# Minibinder mutations against a BRO1 domain-containing protein

The starting design was a 66-residue, three-helix minibinder aimed at a BRO1 domain-containing protein from Heterotrichida. All structures and binding changes described here were computed, and none was measured.

Target sequence: MDETMNLTDCMRSFEESWFEEFKQEATKGSIEAQITYSQMLLKGIGAGRPNVNLGLQYLRNASRRSAEACLRLGKMYLKGKYVPANITQAYFYLRLATLYRCKCGKFAEEYHAKRVSNVHLCYPTEATELLKLLPNDPQLEQKFKEEFAVWKGN

Starting binder: MESPAQRALLEEIKEVIRNSGVTDPKDISKKDRRRLKELLKAYLSEDDLQPLSEEEIRRIKARVRR

A model of the two together, with the target as the first chain:
Amino acid sequence: MDETMNLTDCMRSFEESWFEEFKQEATKGSIEAQITYSQMLLKGIGAGRPNVNLGLQYLRNASRRSAEACLRLGKMYLKGKYVPANITQAYFYLRLATLYRCKCGKFAEEYHAKRVSNVHLCYPTEATELLKLLPNDPQLEQKFKEEFAVWKGN
Amino acid sequence: MESPAQRALLEEIKEVIRNSGVTDPKDISKKDRRRLKELLKAYLSEDDLQPLSEEEIRRIKARVRR
Repeated sequence: MDETMNLTDCMRSFEESWFEEFKQEATKGSIEAQITYSQMLLKGIGAGRPNVNLGLQYLRNASRRSAEACLRLGKMYLKGKYVPANITQAYFYLRLATLYRCKCGKFAEEYHAKRVSNVHLCYPTEATELLKLLPNDPQLEQKFKEEFAVWKGN
Repeated sequence: MESPAQRALLEEIKEVIRNSGVTDPKDISKKDRRRLKELLKAYLSEDDLQPLSEEEIRRIKARVRR
């Protein structure tokens, strides 16, 4: 077997194959695939260039059933990554994330004490900690309640 | 920009592909396909799901105080 093949071209082919595979899984309703596909869209992996609007659409859809997606959106608005920083939107998605049950019990202490891995599924707990960075402003909570009522009715 | 950890994950992805001996993604083994998907997910999580850095926290606090 020839060991000198062009790895860059092979890598591009794999990225394109993953992009199509996750796209198909995401359009069929897989929440995990919606998140993965959104990240490939945001970063431009497999598609030639980033597609921020479509990536956000998939990530927002996933946030209706995923604390991970909520946390990702909250952090994006908090940091101003991919979108302009927006305290109101950061508060909204972090508060949404806190409404999920934390299922990372065995890792919750490690996450807070030792920083084991982002994939620890401590998403609601991290969202609670991140909310401490935002103002203790009753108007933020009021805006959350108003938007949540609309969001929930959809 | 990619972090050192992201670069390390990308290099591991490339090594799995090289060691697989295939050039067409459809020919990849089930074991290698699973490994590559796990590495891709880790790569996609490395900077976005990591805890905020002290610099990031400082910038956020400065913005909030305004």

The binder's first helix and the following loop lay against target L7, M11 and F14. Its second helix ran from target W18 and F22 to a basic patch formed by K43, R72, K75 and K81. Its third helix rested on target L78, I87 and L133. Each candidate was made by mutating the current lead, initially this design.

## Candidate 1: T23I and S45T

Binder T23 touched target M5 and C10, while S45 hydrogen-bonded to target R72. For this pair, the model expected binding to fall. I23 only grazed the target, and T45 touched R72 without the hydrogen bond, a loss that may have contributed. Neither mutation was kept.

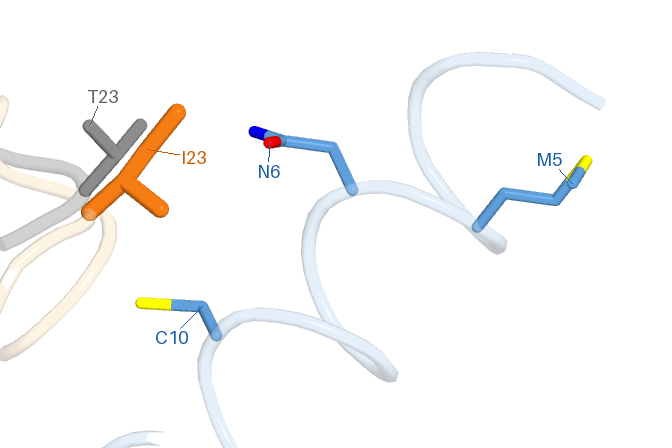
T23I near target M5, N6 and C10, with the old side chain gray, the new one orange and target residues blue. These views use one predicted model apiece and draw its polar contacts as dashes; the text counts only contacts that most of the models share.

## Candidate 2: P25V and S45W

Binder P25 sat against target S13, F14 and S17, and S45 bonded to target R72. The variant was predicted to bind less avidly than the current lead and was dropped. V25 lost S17, while W45 traded R72 for target N118 and a hydrogen bond to Y123. Losing proline's rigidity or the arginine partner could have been responsible.

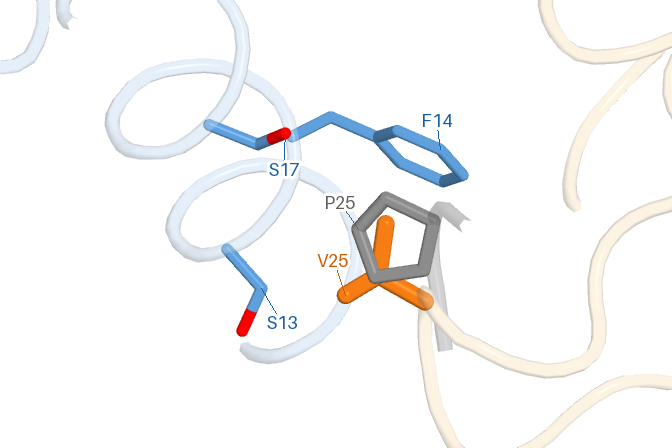
P25V beside target S13, F14 and S17.

## Candidate 3: I13F and L49I

Binder I13 touched target M11. L49 lay against target E68 and R72, its backbone bonded to K75. With both mutations introduced, the modelled complex was weaker, so the lead stood. F13 added target W18, and I49 exchanged E68 for Y123. The S45 bond to target R72 disappeared, suggesting that isoleucine's earlier branching disturbed its neighbours.

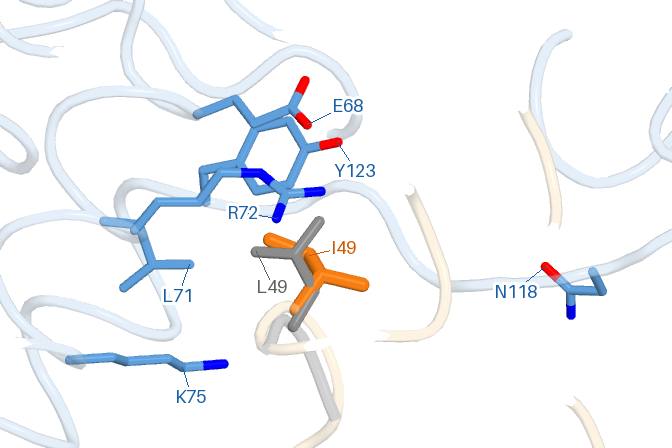
L49I among target E68, L71, R72, K75 and Y123.

## Candidate 4: L44W, S45P and D48K

Binder L44 touched target Q39 and K43, S45 bonded to target R72, and D48 formed salt bridges with target K43 and K81. Predicted binding worsened sharply, and the set was discarded. W44 shifted to target M40 and I45, and P45 made little contact. K48 paired with target E68 but sat near positively charged R72. Reversing a charge in this basic patch was probably costly, though proline may also have strained the helix.

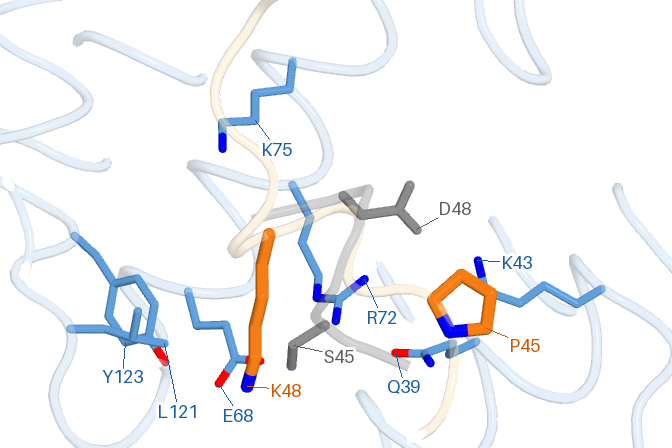
D48K and S45P near target K43, E68, R72 and K75.

## Candidate 5: L10Q, L44H and E56Y

Binder L10 grazed target M11, L44 met target Q39 and K43, and E56 paired with target K79. The model expected a large drop in binding, leaving the lead unchanged. Q10 had no lasting contact, and Y56 touched K79 without a salt bridge. H44 hydrogen-bonded to target E15 and, through its backbone, K43, and touched I45. These bonds perhaps failed to offset the lost leucine packing and charge pair.

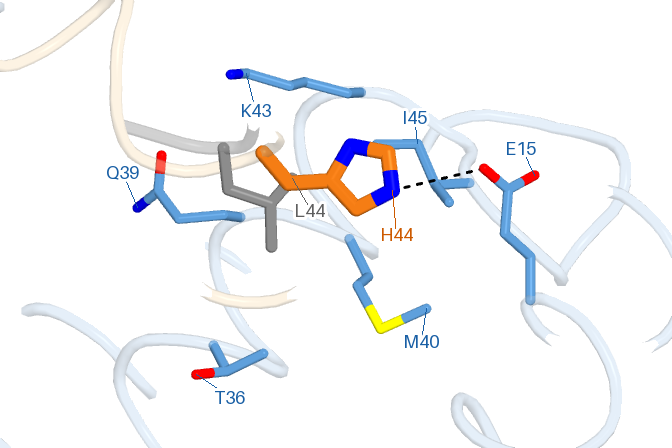
L44H among target E15, Q39, K43 and I45.

## Candidate 6: L44R, D47E and E56D

Binder L44 lay against target Q39 and K43, D47 paired with target K43 and K81, and E56 with target K79. This variant was likely to bind about as well as the current lead and was not adopted. R44 touched target K43 and I45 and formed a salt bridge with E15. E47 kept its K43 bridge but held K81 through a backbone bond, while D56 hardly reached K79. Gains and losses may have cancelled.

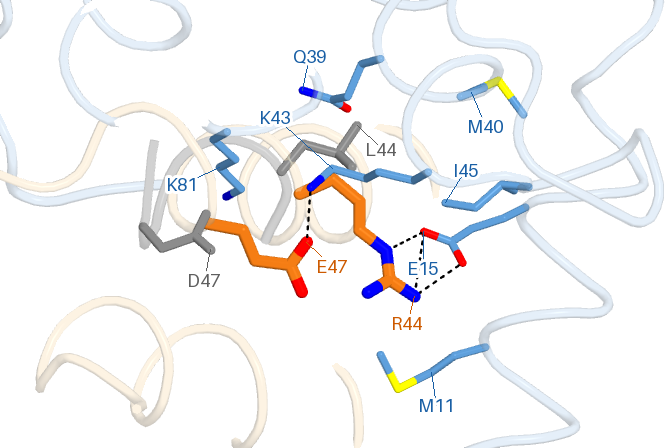
L44R and D47E near target E15, K43, I45 and K81.

## Candidate 7: K37I and S45D

Binder K37 paired with target E21 and touched F22, while S45 hydrogen-bonded to target R72. With these mutations, the predicted complex was tighter, and it became the current lead. I37 settled against target W18 and F22, and binder R33 took over the E21 bridge. D45 and D48 both formed salt bridges with R72, although D45 also approached acidic target E68. Hydrophobic packing on the aromatics and extra negative charge at the basic patch were both plausible, inseparable explanations.

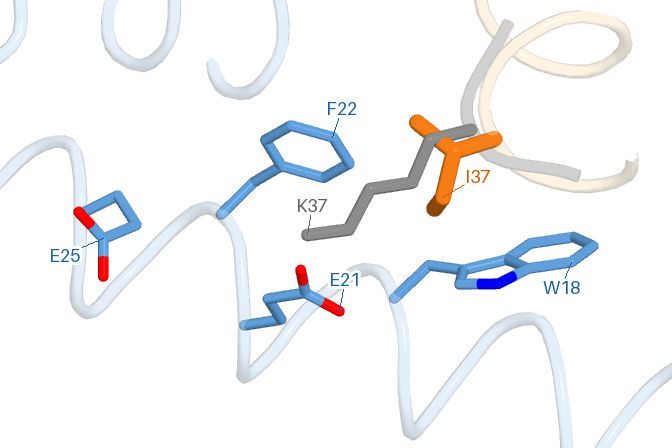
K37I beside target W18, E21 and F22.

## Candidate 8: L10K, L44F and Q50R

Binder L10 skimmed target M11, L44 touched target Q39 and K43, and the Q50 backbone bonded to target K75. Computed binding improved, and all three mutations entered the current lead. F44 spanned target Q39, M40, K43 and I45, while K10 made no persistent contact and R50 kept the backbone bond. Binder E56 lost its bridge to target K79. The phenyl ring's broader packing was the likeliest benefit, though it was not tested alone.

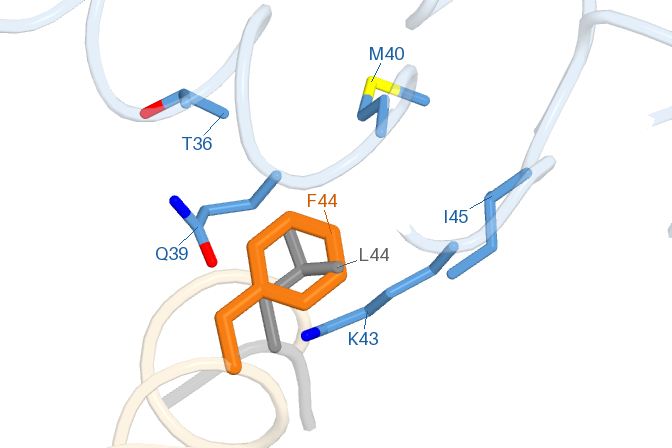
L44F among target Q39, M40, K43 and I45.

## Candidate 9: E2L, I60V and V64N

Binder E2 was free of the target, I60 touched target L78 and L133, and V64 touched target I87, L134 and P135. The model expected binding to hold, and the lead stayed. L2 remained free. V60 lost L133, but binder I57 picked it up. N64 lost L134 while hydrogen-bonding to the L133 backbone. These replacement contacts apparently compensated.

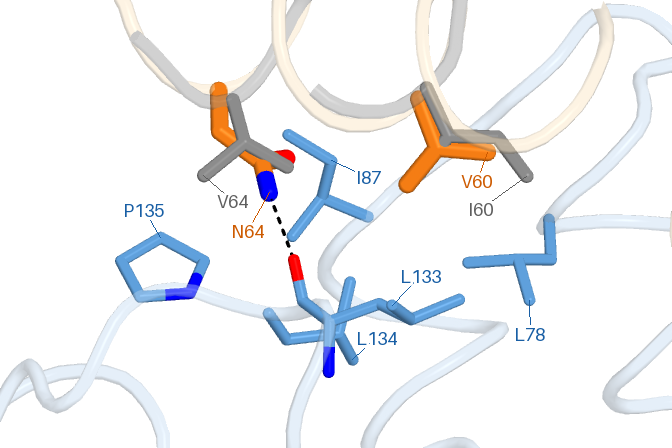
V64N and I60V near target L78, I87, L133, L134 and P135.

## Candidate 10: I13V, L40W and E46L

Binder I13 touched target M11, L40 touched target W18, and E46 hydrogen-bonded to target S117. The variant was predicted to bind less avidly than the current lead and was set aside. V13 added target L7, and L46 lost its hydrogen bond. W40 spread widely, reaching target E15, M40 and I45, while binder F44 lost Q39 and M40. The tryptophan may have crowded its neighbour.

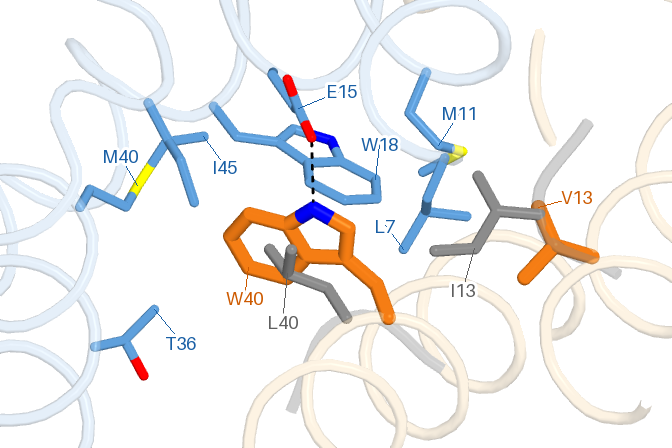
L40W and I13V near target L7, M11, E15, W18, M40 and I45.

## Candidate 11: R18A and E46D

Binder R18 rested on target L7, and E46 bonded to target S117. After both were shortened, the modelled complex was weaker, so neither change was kept. A18 scarcely reached L7, and D46 had no stable contact. Either loss, or their sum, might have mattered.

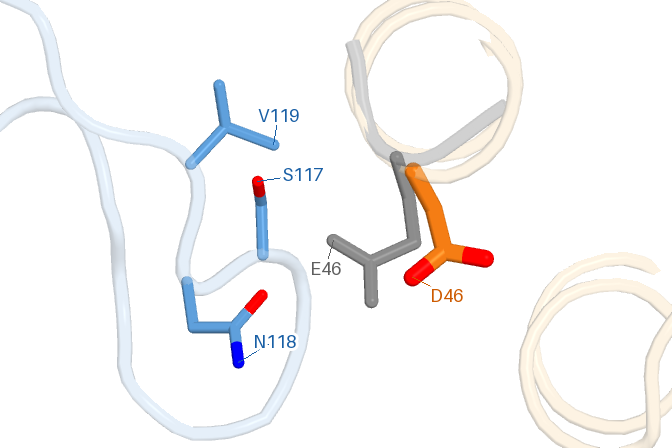
E46D near target S117, N118 and V119.

## Candidate 12: R18A and R59E

Binder R18 touched target L7, whereas R59 had no regular partner. Predicted binding held, and the lead was retained. A18 again only brushed L7, and E59 stayed free of the target. The arginine's packing at position 18 therefore seemed dispensable here.

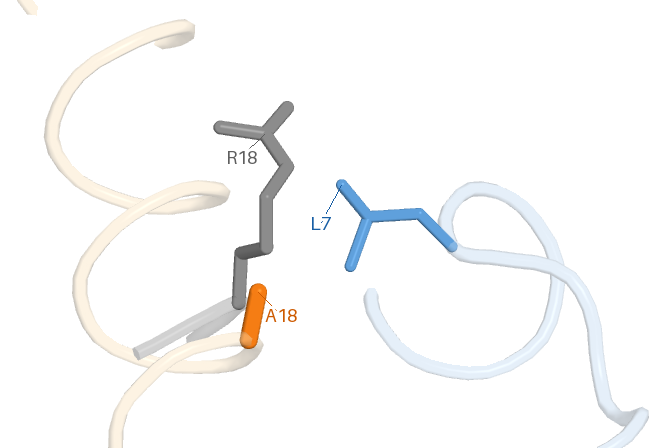
R18A beside target L7.

## Candidate 13: D45I, L49D and I60K

In the current lead, binder D45 paired with target R72 and R115, L49 touched target L71, R72 and V119, and I60 touched target L78 and L133. For this set, the model expected binding to fall, and it was dropped. The binder shifted position. I45 kept only target V119, D49 paired with target K75, and K60 bonded to the target K79 backbone. The new polar contacts probably could not replace both arginine bridges and the hydrophobic packing.

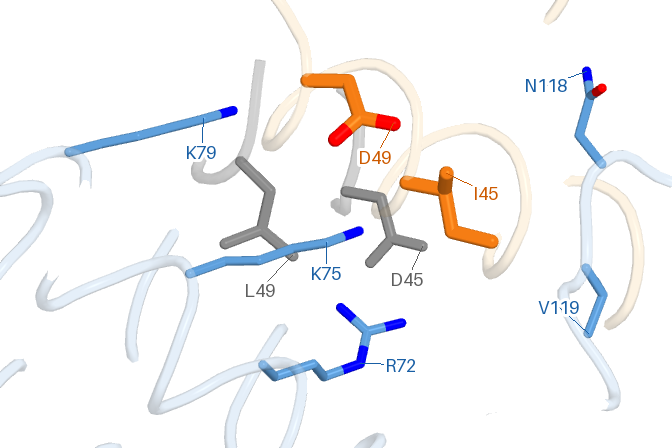
L49D and D45I near target R72, K75, K79 and V119, with the old binder laid onto the new pose.

## Candidate 14: L36G and E46D

Binder L36 lay against target F14 and W18, and E46 bonded to target S117. This variant was likely to bind about as well as the current lead, which stayed. G36 barely met W18, and D46 again lost its bond. Binder I13 now reached W18, perhaps compensating. Since R18A and E46D were each tolerated with other partners, neither alone clearly explained candidate 11.

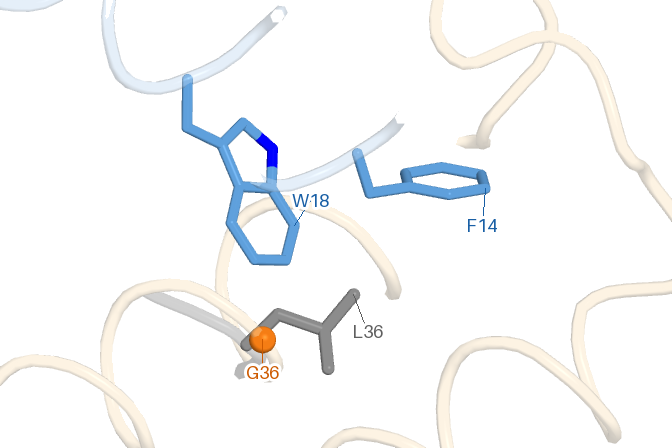
L36G beside target F14 and W18.

## Candidate 15: L49I and E56D

Binder L49 touched target L71, R72 and V119, while E56 grazed target K79. With these mutations, the predicted complex was weaker, and they were not kept. I49 retained R72 and the backbone bond to target K75 but exchanged L71 and V119 for L121. D56 touched K79. Binder D47 lost its backbone bond to target K81, again suggesting a local disturbance from isoleucine.

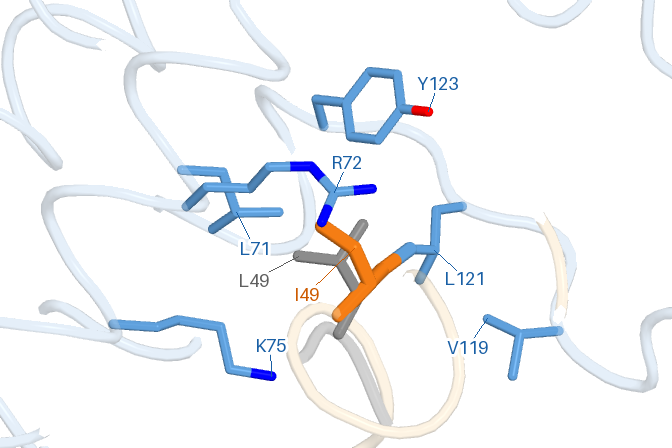
L49I among target L71, R72, K75, V119 and L121.

## Candidate 16: L49I and K61A

Binder L49 lay against target L71, R72 and V119, and K61 brushed target L133. Computed binding worsened, and the lead stood. A61 made no lasting contact. I49 touched target L71, R72, L121 and Y123 but lost V119, and the D47 backbone bond to target K81 vanished again. Predicted losses with three different partner mutations implicated L49I, although it was never isolated.

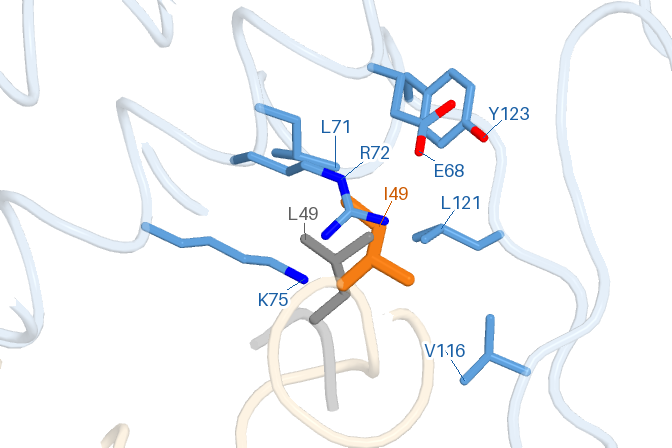
L49I among target L71, R72, K75, L121 and Y123.

## The overall best design

Candidate 8 was the best, carrying L10K, K37I, L44F, S45D and Q50R. It was predicted to bind better than the starting design, with a confidently modelled interface.

Final binder: MESPAQRALKEEIKEVIRNSGVTDPKDISKKDRRRLIELLKAYFDEDDLRPLSEEEIRRIKARVRR

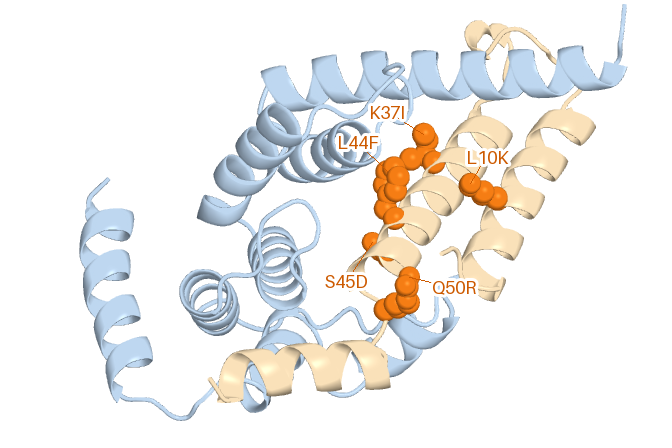
The final complex, with the target pale blue, the binder pale orange and side chains differing from the start as orange spheres.

## What the target wanted from a binder

The predictions favored hydrophobic side chains along the target's M11, F14, W18 and F22 surface, supplied by binder I13, I17, P25, I28, I37 and L40. Phenylalanine at binder position 44 covered target Q39, M40, K43 and I45.

At the target's basic patch, they favored acidic binder residues at 45, 47 and 48, paired with target K43, R72, K81 and R115. Leucine suited binder position 49, whose backbone joined that of position 50 in holding target K75. Binder L52, I60 and V64 covered the hydrophobic surface beyond, where modest changes at 60 and 64 were tolerated.

The predictions disfavored candidates with lysine at binder position 48, threonine, tryptophan, proline or isoleucine at 45, isoleucine or aspartate at 49, tryptophan at 40, or tryptophan or histidine at 44. Because mutations always came in groups, these preferences remained inferences. Extra contacts from one side chain did not ensure better predicted binding, particularly when neighbouring residues lost theirs.